Target, macrophage migration inhibitory factor from Acanthomorphata: MPMFTVNTNVAKDAVPAAFLSEATSELAKALRKPAQYVAVQVNPDRMMVFGGKDDPCALCHLGSIGSISGSQEKYTKLLSGLLEKHLGISPDRVYISFEDMAAANVGWNNSTFG

Starting minibinder: SEEDKKPLSEKQYEEEVKRLIDSNKDLEPFFLREIAKAAKSGTEEGKKMYEKLTKDYEEYKRLFFEELPNLKERLEKGKKAGLN

Computed backbone of the complex, before any changes:
Amino acid sequence: MPMFTVNTNVAKDAVPAAFLSEATSELAKALRKPAQYVAVQVNPDRMMVFGGKDDPCALCHLGSIGSISGSQEKYTKLLSGLLEKHLGISPDRVYISFEDMAAANVGWNNSTFG
Amino acid sequence: SEEDKKPLSEKQYEEEVKRLIDSNKDLEPFFLREIAKAAKSGTEEGKKMYEKLTKDYEEYKRLFFEELPNLKERLEKGKKAGLN
Repeated sequence: MPMFTVNTNVAKDAVPAAFLSEATSELAKALRKPAQYVAVQVNPDRMMVFGGKDDPCALCHLGSIGSISGSQEKYTKLLSGLLEKHLGISPDRVYISFEDMAAANVGWNNSTFG
Repeated sequence: SEEDKKPLSEKQYEEEVKRLIDSNKDLEPFFLREIAKAAKSGTEEGKKMYEKLTKDYEEYKRLFFEELPNLKERLEKGKKAGLN
């Protein structure tokens, strides 16, 4: 039930085809959720600055039903590593917000997890 | 990853076990409820959903239960490293 969103000024053509699948598999392992319940979204070509500069940067969000509390630093390292490896974004030009979601607030298959 | 193998103090071990239990208590009821609904549906869509959900639930349980031995191993590494 993990949801990972990346907003970046990196161009669409510079996003490797493998990024979505590697982010999916790494998040499934790290959060201990089945990979088929993980969703990953990349929004390239965004008008963005970080510290007033338009060098490569990202604004990210990771939501999950549990598995967030106490692990945010671990996930920051994992996700910043993936962003650097695949998108060439320095870890000091990434913000990741985290959300520990209640099961009742996540809809899927015409119902909720709650 | 190296984070998944890092030695733990006893306090860190207890915190990790609590997180694992807390994570499971929200999603196991979901699987059991939806499997029961699919089993009672009597439709082809319900049969397909039953098969999917039972496989997904078994995978979820395996991921959950495989972590317990890992956490115990990391606690033992912490004892050998003098944490606590």

Every structure and binding effect described here is a computational prediction, not a measurement.

## Trial 1

Is the R33F, E59F variant predicted to bind the target better than the incumbent, the best design so far?

Result: No, it is a large step backward. In the starting binder, Arg33 on helix 1 hydrogen-bonds to the backbone of target Thr112 and Gly114, and Glu59 on helix 2 rests against target Pro34. Phenylalanine cannot make those bonds, which may matter, but the variant's placement is too uncertain to tell.

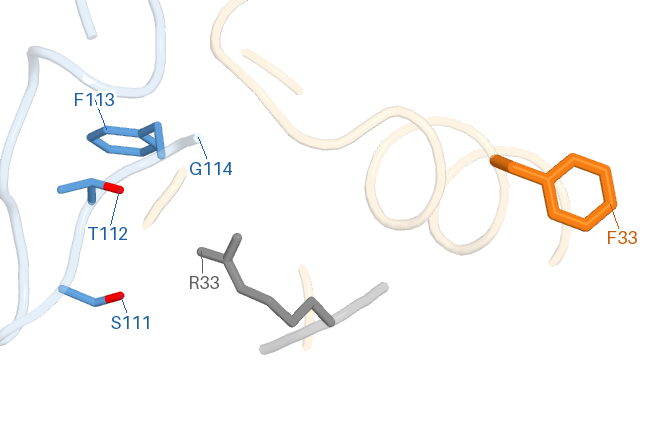
R33F laid onto the earlier design's pose near target Thr112 and Gly114, with the old side chain gray, the new one orange and target residues blue. Here and below, any dashes link polar atoms that lie close in one sampled model; the discussion ignores those that don't recur across predictions.

## Trial 2

Are D26F and D56Y together predicted to strengthen or weaken binding?

Result: Predicted to weaken it. Binder Phe26 settles against target Met1, Ile65 and Phe113, where aspartate made only glancing contact. Binder Tyr56 reaches target Trp108 and keeps a backbone hydrogen bond to Tyr37, but lacks Asp56's bond to Gln36. Salt bridges to target Lys74 and Lys77 also disappear. The added aromatic contact apparently fails to offset these losses.

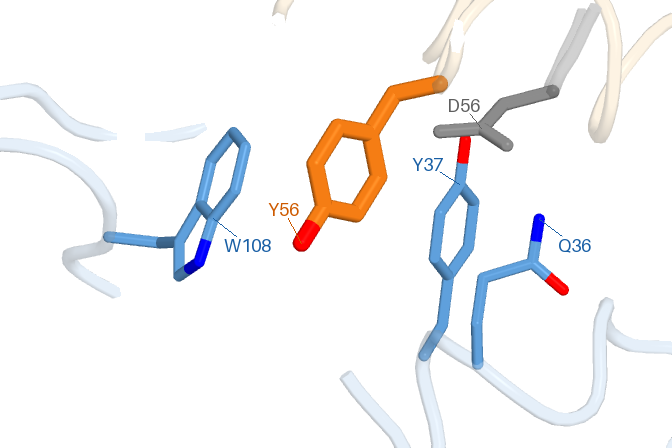
D56Y with target Gln36, Tyr37 and Trp108.

## Trial 3

What do E3Q and L63D do to predicted affinity?

Result: They reduce it. Binder Glu3, in a loop, forms a salt bridge with target Lys77, and binder Leu63 lies across target Arg32, Lys33 and Pro34. Neither replacement holds a steady contact. Aspartate might seem suited to this basic stretch, but leucine probably serves it better by covering the proline and the nonpolar stems of its neighbors.

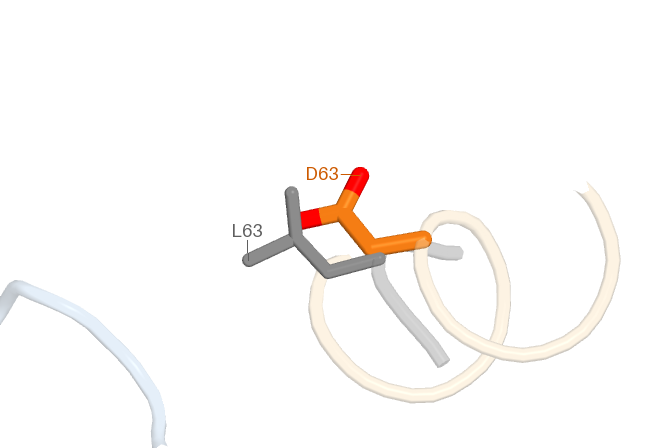
L63D, with the old binder laid onto the new pose and no target residue close enough to draw.

## Trial 4

Judge the D56E, Y60H variant: does predicted binding drop?

Result: Yes, sharply. In the incumbent, Asp56 hydrogen-bonds to target Gln36 and Tyr37, and Tyr60 leans on target Pro34. The variant finds no reliable binding position. Glutamate may overshoot aspartate's partners, or histidine may be too polar for the proline, but the pair cannot be separated.

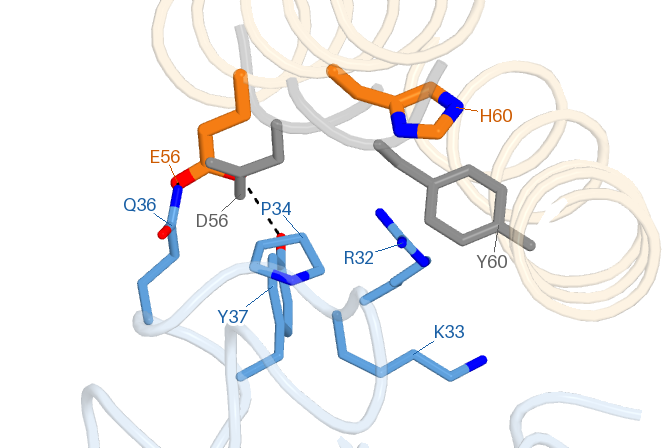
D56E and Y60H with target Pro34, Gln36 and Tyr37.

## Trial 5

Should F30I with M49A be considered a predicted gain-of-binding variant?

Result: No, it is predicted to lose a great deal. Binder Phe30 sits against target Trp108 and Phe113, while binder Met49 only grazes Trp108 and Asn109. The variant cannot be placed with confidence. Plausibly, the smaller side chains leave this aromatic surface poorly covered.

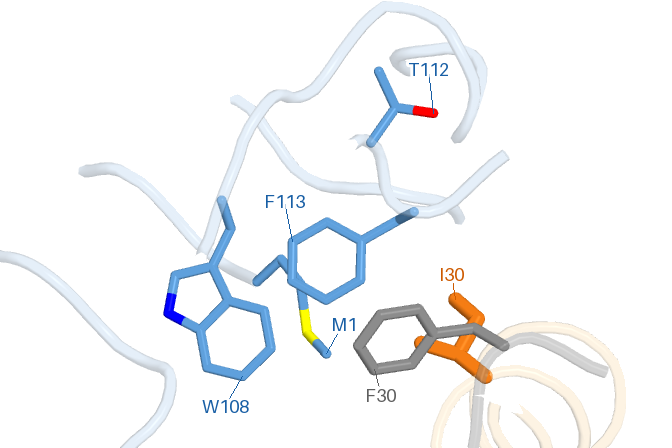
F30I with target Met1, Trp108, Thr112 and Phe113.

## Trial 6

Classify the K18E, Y60L variant: is it predicted to be affinity-enhancing, affinity-reducing or neutral?

Result: Affinity-reducing. Binder position 18 has no steady target contact before or after, and Leu60 takes over tyrosine's contact with target Pro34. Binder Arg33 loses its hydrogen bond to target Thr112, while binder Ser23 and Asn24 form new ones to target Lys33. These mixed changes do not explain the decline.

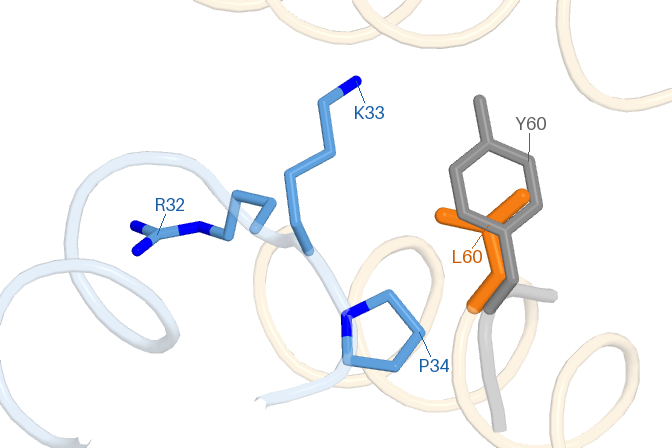
Y60L with target Arg32, Lys33 and Pro34.

## Trial 7

Is the E34D, Y60V variant a predicted improvement over the incumbent?

Result: No, it is a step backward. Binder Asp34 loses glutamate's faint contact with target Ser111, while Val60 still meets target Pro34. The salt bridges to target Lys74 and Lys77 vanish, as does binder Leu27's contact with target Ile65. Shorter side chains may let the binder sit differently.

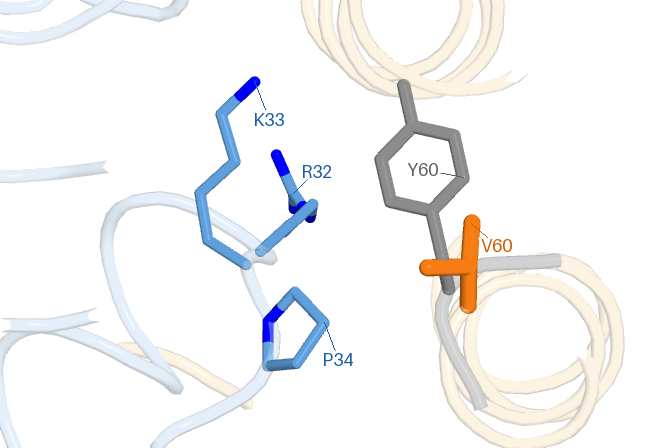
Y60V with target Arg32, Lys33 and Pro34.

## Trial 8

Are E28F and Y60L together expected to strengthen or weaken binding?

Result: Expected to strengthen it, so both mutations enter the incumbent. Binder Leu60 keeps the contact with target Pro34, and position 28 has no steady target contact in either form. Binder Ser23 gains contact with target Gly66, and binder Asp26 with target Ala103. Since Y60L fared worse alongside K18E, leucine alone cannot take the credit. Phe28 may act indirectly through the binder's fold.

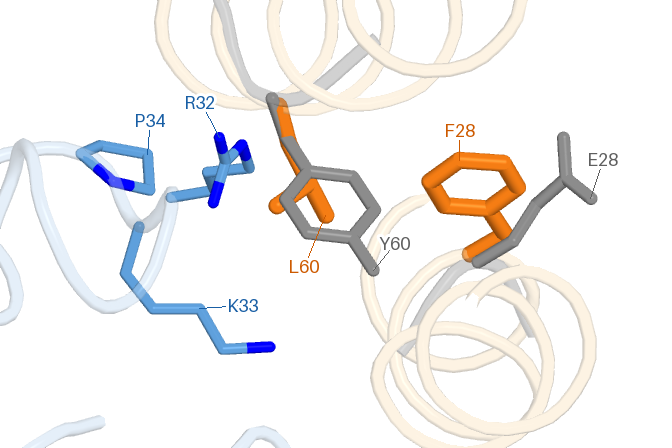
Y60L and E28F with target Arg32, Lys33 and Pro34.

## Trial 9

What do E59R and E67R do to computed affinity?

Result: They reduce it greatly. The incumbent's Glu59 hydrogen-bonds to target Gln36, and its Glu67 forms a salt bridge with target Arg32. Binder Arg59 touches Gln36 without that bond, and Arg67 puts a positive charge beside Arg32. Binder Asp56 also lets go of Gln36. Charge repulsion and lost hydrogen bonds probably both contribute.

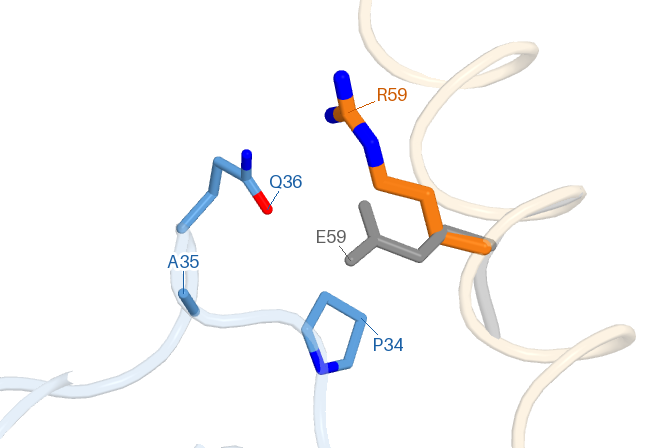
E59R with target Pro34, Ala35 and Gln36.

## Trial 10

Judge the E14K, P69E variant: does modelled binding drop?

Result: No, it climbs, and both mutations are carried forward. Neither binder position contacts the target steadily, before or after, and hydrogen bonds to target Ser67 and Ser69 are actually lost. The contacts do not explain the gain. Removing a proline may steady helix 2, though this trial does not isolate that effect.

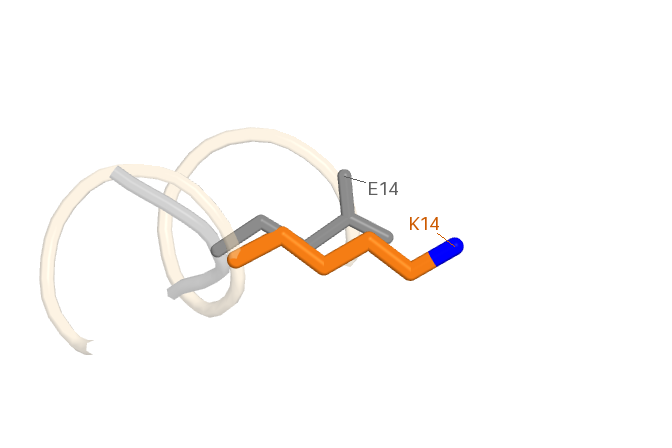
E14K, with no target residue close enough to draw.

## Trial 11

Should K52D with L60Q be considered a gain-of-binding variant in the predictions?

Result: No, predicted binding falls steeply. Binder Lys52 lies against target Trp108, a contact the short Asp52 loses. Binder Gln60 trades leucine's contact with target Pro34 for a hydrogen bond to the Arg32 backbone, and binder Glu59 loses its bond to target Gln36. The new bond seems poor compensation for uncovering these rings.

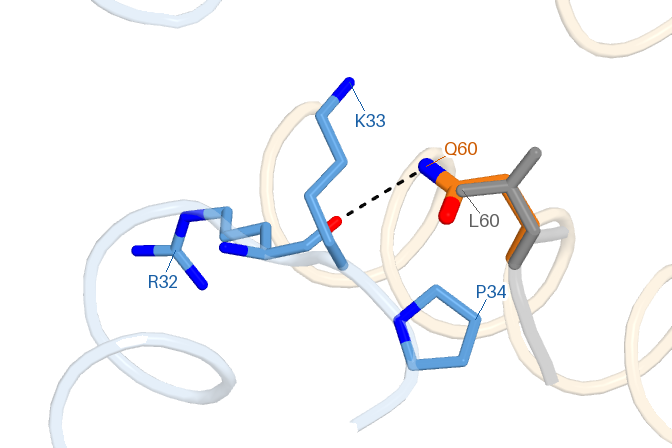
L60Q with target Arg32, Lys33 and Pro34.

## Trial 12

Classify the D4Y, S23F variant by predicted affinity: enhancing, reducing or neutral?

Result: Strongly affinity-reducing. Binder Tyr4 forfeits aspartate's salt bridge with target Lys74. Binder Phe23 keeps serine's backbone hydrogen bond to target Lys33 and its contact with Gly66, and adds Ser67. The lost charge pair or a bulky ring against this loop could be responsible.

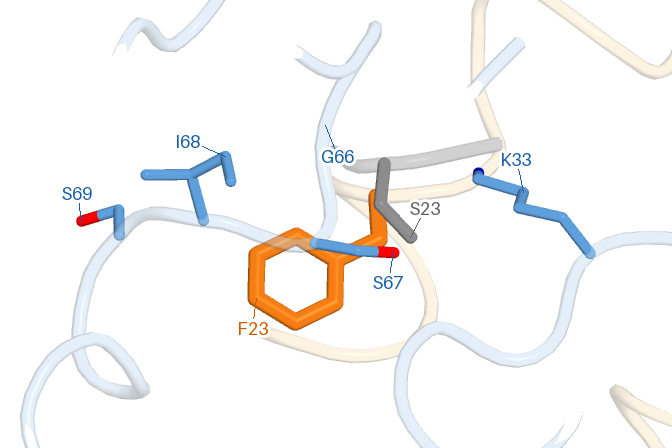
S23F with target Lys33, Gly66 and Ser67.

## Trial 13

Is the N24S, E67A variant predicted to improve on the incumbent?

Result: No, it is a step backward. Binder Ser24 gives up asparagine's light touch on target Lys33. Binder Ala67 still meets target Arg32, but without a complementary charge, and binder Asp4 loses its salt bridge to target Lys74. A poorer match to the target's positive charges is a plausible cause.

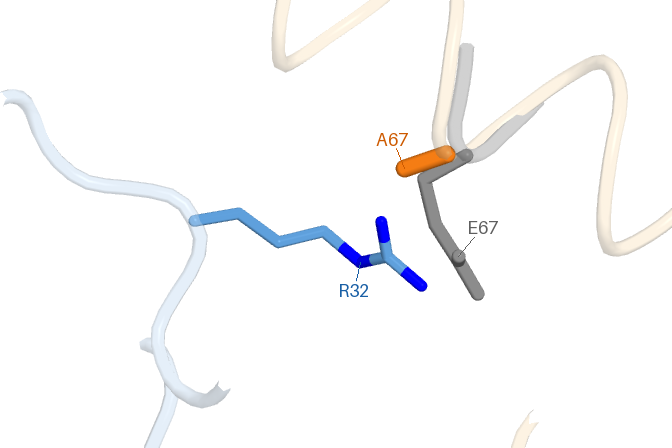
E67A with target Arg32.

## Trial 14

Are D26K and E59K together predicted to strengthen or weaken binding?

Result: Predicted to weaken it. The lysines keep their predecessors' contacts, binder position 26 with target Ala103 and position 59 with target Pro34 and Gln36. However, binder Asp56 disengages from Gln36, as it did with Arg59 in trial 9. A positive charge at 59 may draw the nearby aspartate away from its partner.

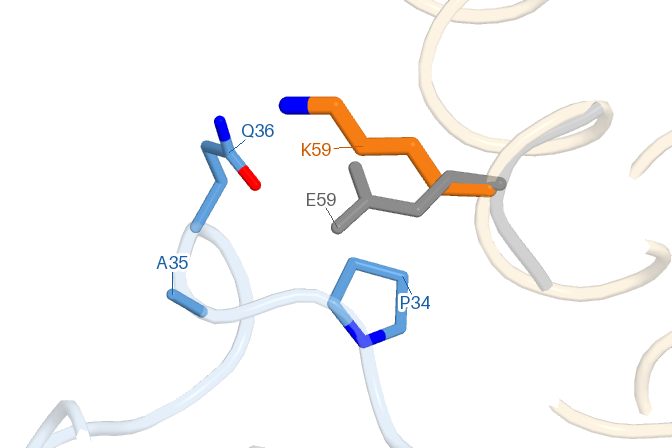
E59K with target Pro34, Ala35 and Gln36.

## Trial 15

What do N24E and D56T do to expected affinity?

Result: They reduce it greatly. Binder Glu24 turns a faint contact with target Lys33 into a salt bridge. Binder Thr56, though, merely touches target Tyr37, losing aspartate's hydrogen bonds to it and Gln36, and binder Glu59's bond to Gln36 goes too. Together with trials 2 and 4, this suggests that position 56 needs both aspartate's length and its carboxylate.

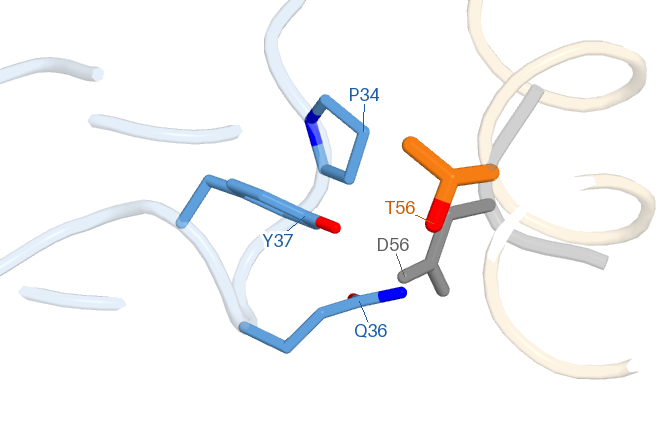
D56T with target Pro34, Gln36 and Tyr37.

## Trial 16

Judge the L27M, K52N variant: does predicted binding drop?

Result: Yes, by a wide margin. Binder Met27 retains leucine's contacts with target Met1, Ile65 and Phe113 but misses Lys33. Binder Asn52 leaves target Trp108, and so does its neighbor Leu53. As in trial 11, shortening Lys52 accompanies a large loss, hinting that its long chain matters against the tryptophan.

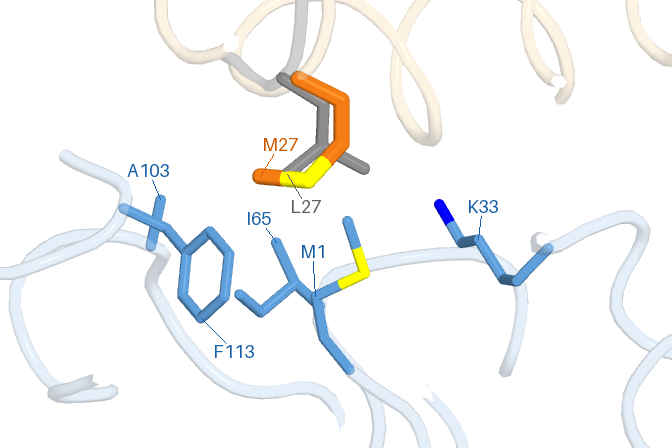
L27M with target Met1, Lys33, Ile65 and Phe113.

## Trial 17

Should L20Q with F30M be considered a predicted gain-of-binding variant?

Result: No, it is predicted to lose binding. Binder Gln20 just brushes target Arg32, where leucine had no steady contact. Binder Met30 touches only Phe113, whereas phenylalanine spans target Trp108, Thr112 and Phe113. A flexible chain probably covers this patch less well than a flat ring.

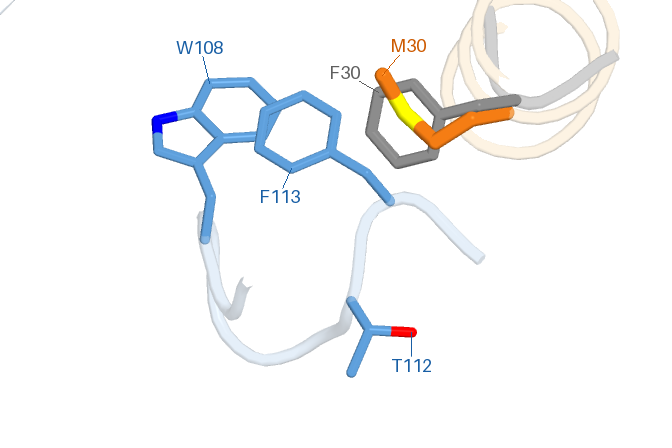
F30M with target Trp108, Thr112 and Phe113.

## Trial 18

Classify the F30Y, E34H variant: is its computed effect affinity-enhancing, affinity-reducing or neutral?

Result: About neutral, and the incumbent stays. Binder Tyr30 preserves the contacts with target Trp108, Thr112 and Phe113, and binder His34 skims target Ser111 as glutamate did. Set beside the isoleucine and methionine variants, this suggests that the ring is what counts at position 30.

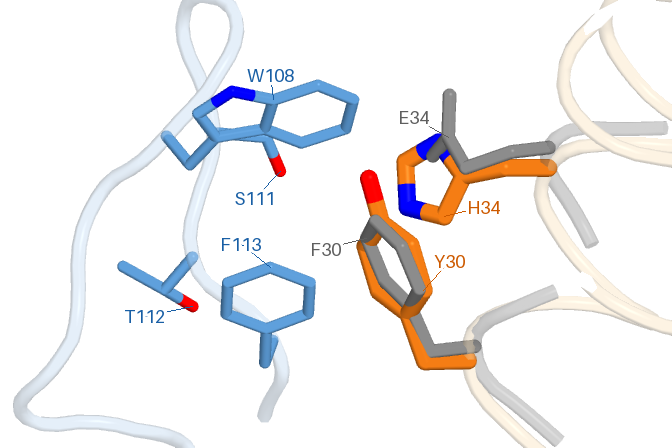
F30Y and E34H with target Trp108, Ser111, Thr112 and Phe113.

## What this target wants

The best design comes from trial 10. It carries E14K, E28F, Y60L and P69E, and is predicted to bind far better than the start, with a confidently modelled interface.

Final sequence: SEEDKKPLSEKQYKEEVKRLIDSNKDLFPFFLREIAKAAKSGTEEGKKMYEKLTKDYEELKRLFFEELENLKERLEKGKKAGLN

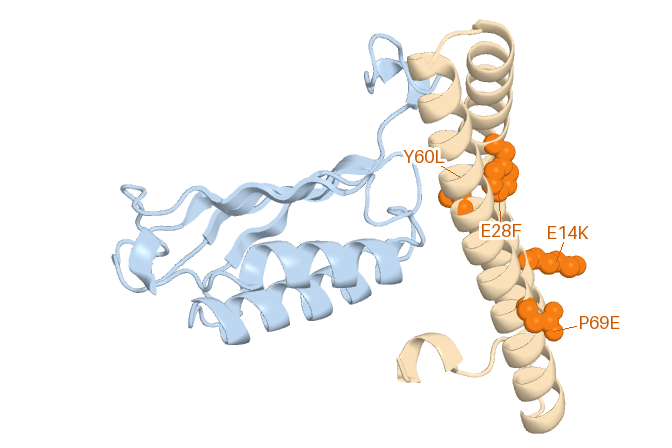
The final complex, with the target pale blue, the binder pale orange and side chains that differ from the start as orange spheres.

Because mutations came in pairs, preferences at single positions are inferences. On binder helix 1, the predictions favor nonpolar side chains, Leu27 and Phe31, around target Met1, and an aromatic ring at 30 against target Trp108 and Phe113. They also favor keeping a small Ser23 by target Gly66, and Arg33 bonded to the backbone of target Gly114.

On helix 2, they favor Asp56 and Glu59 hydrogen-bonding at target Gln36, with Asp56 also engaging Tyr37. Lys52 and Leu53 cover target Trp108, and Leu60 and Leu63 cover target Pro34. Acidic Glu67, and Asp4 in the loop, suit target Arg32 and Lys74 respectively.

The predictions disfavor replacing Asp56, shortening Lys52, losing the ring at 30, putting polar side chains at 60 or 63, and placing positive charges at 59 or 67. A new contact is no guarantee of improvement, and positions away from the target deserve attention: of the retained mutations, only Y60L steadily touches it.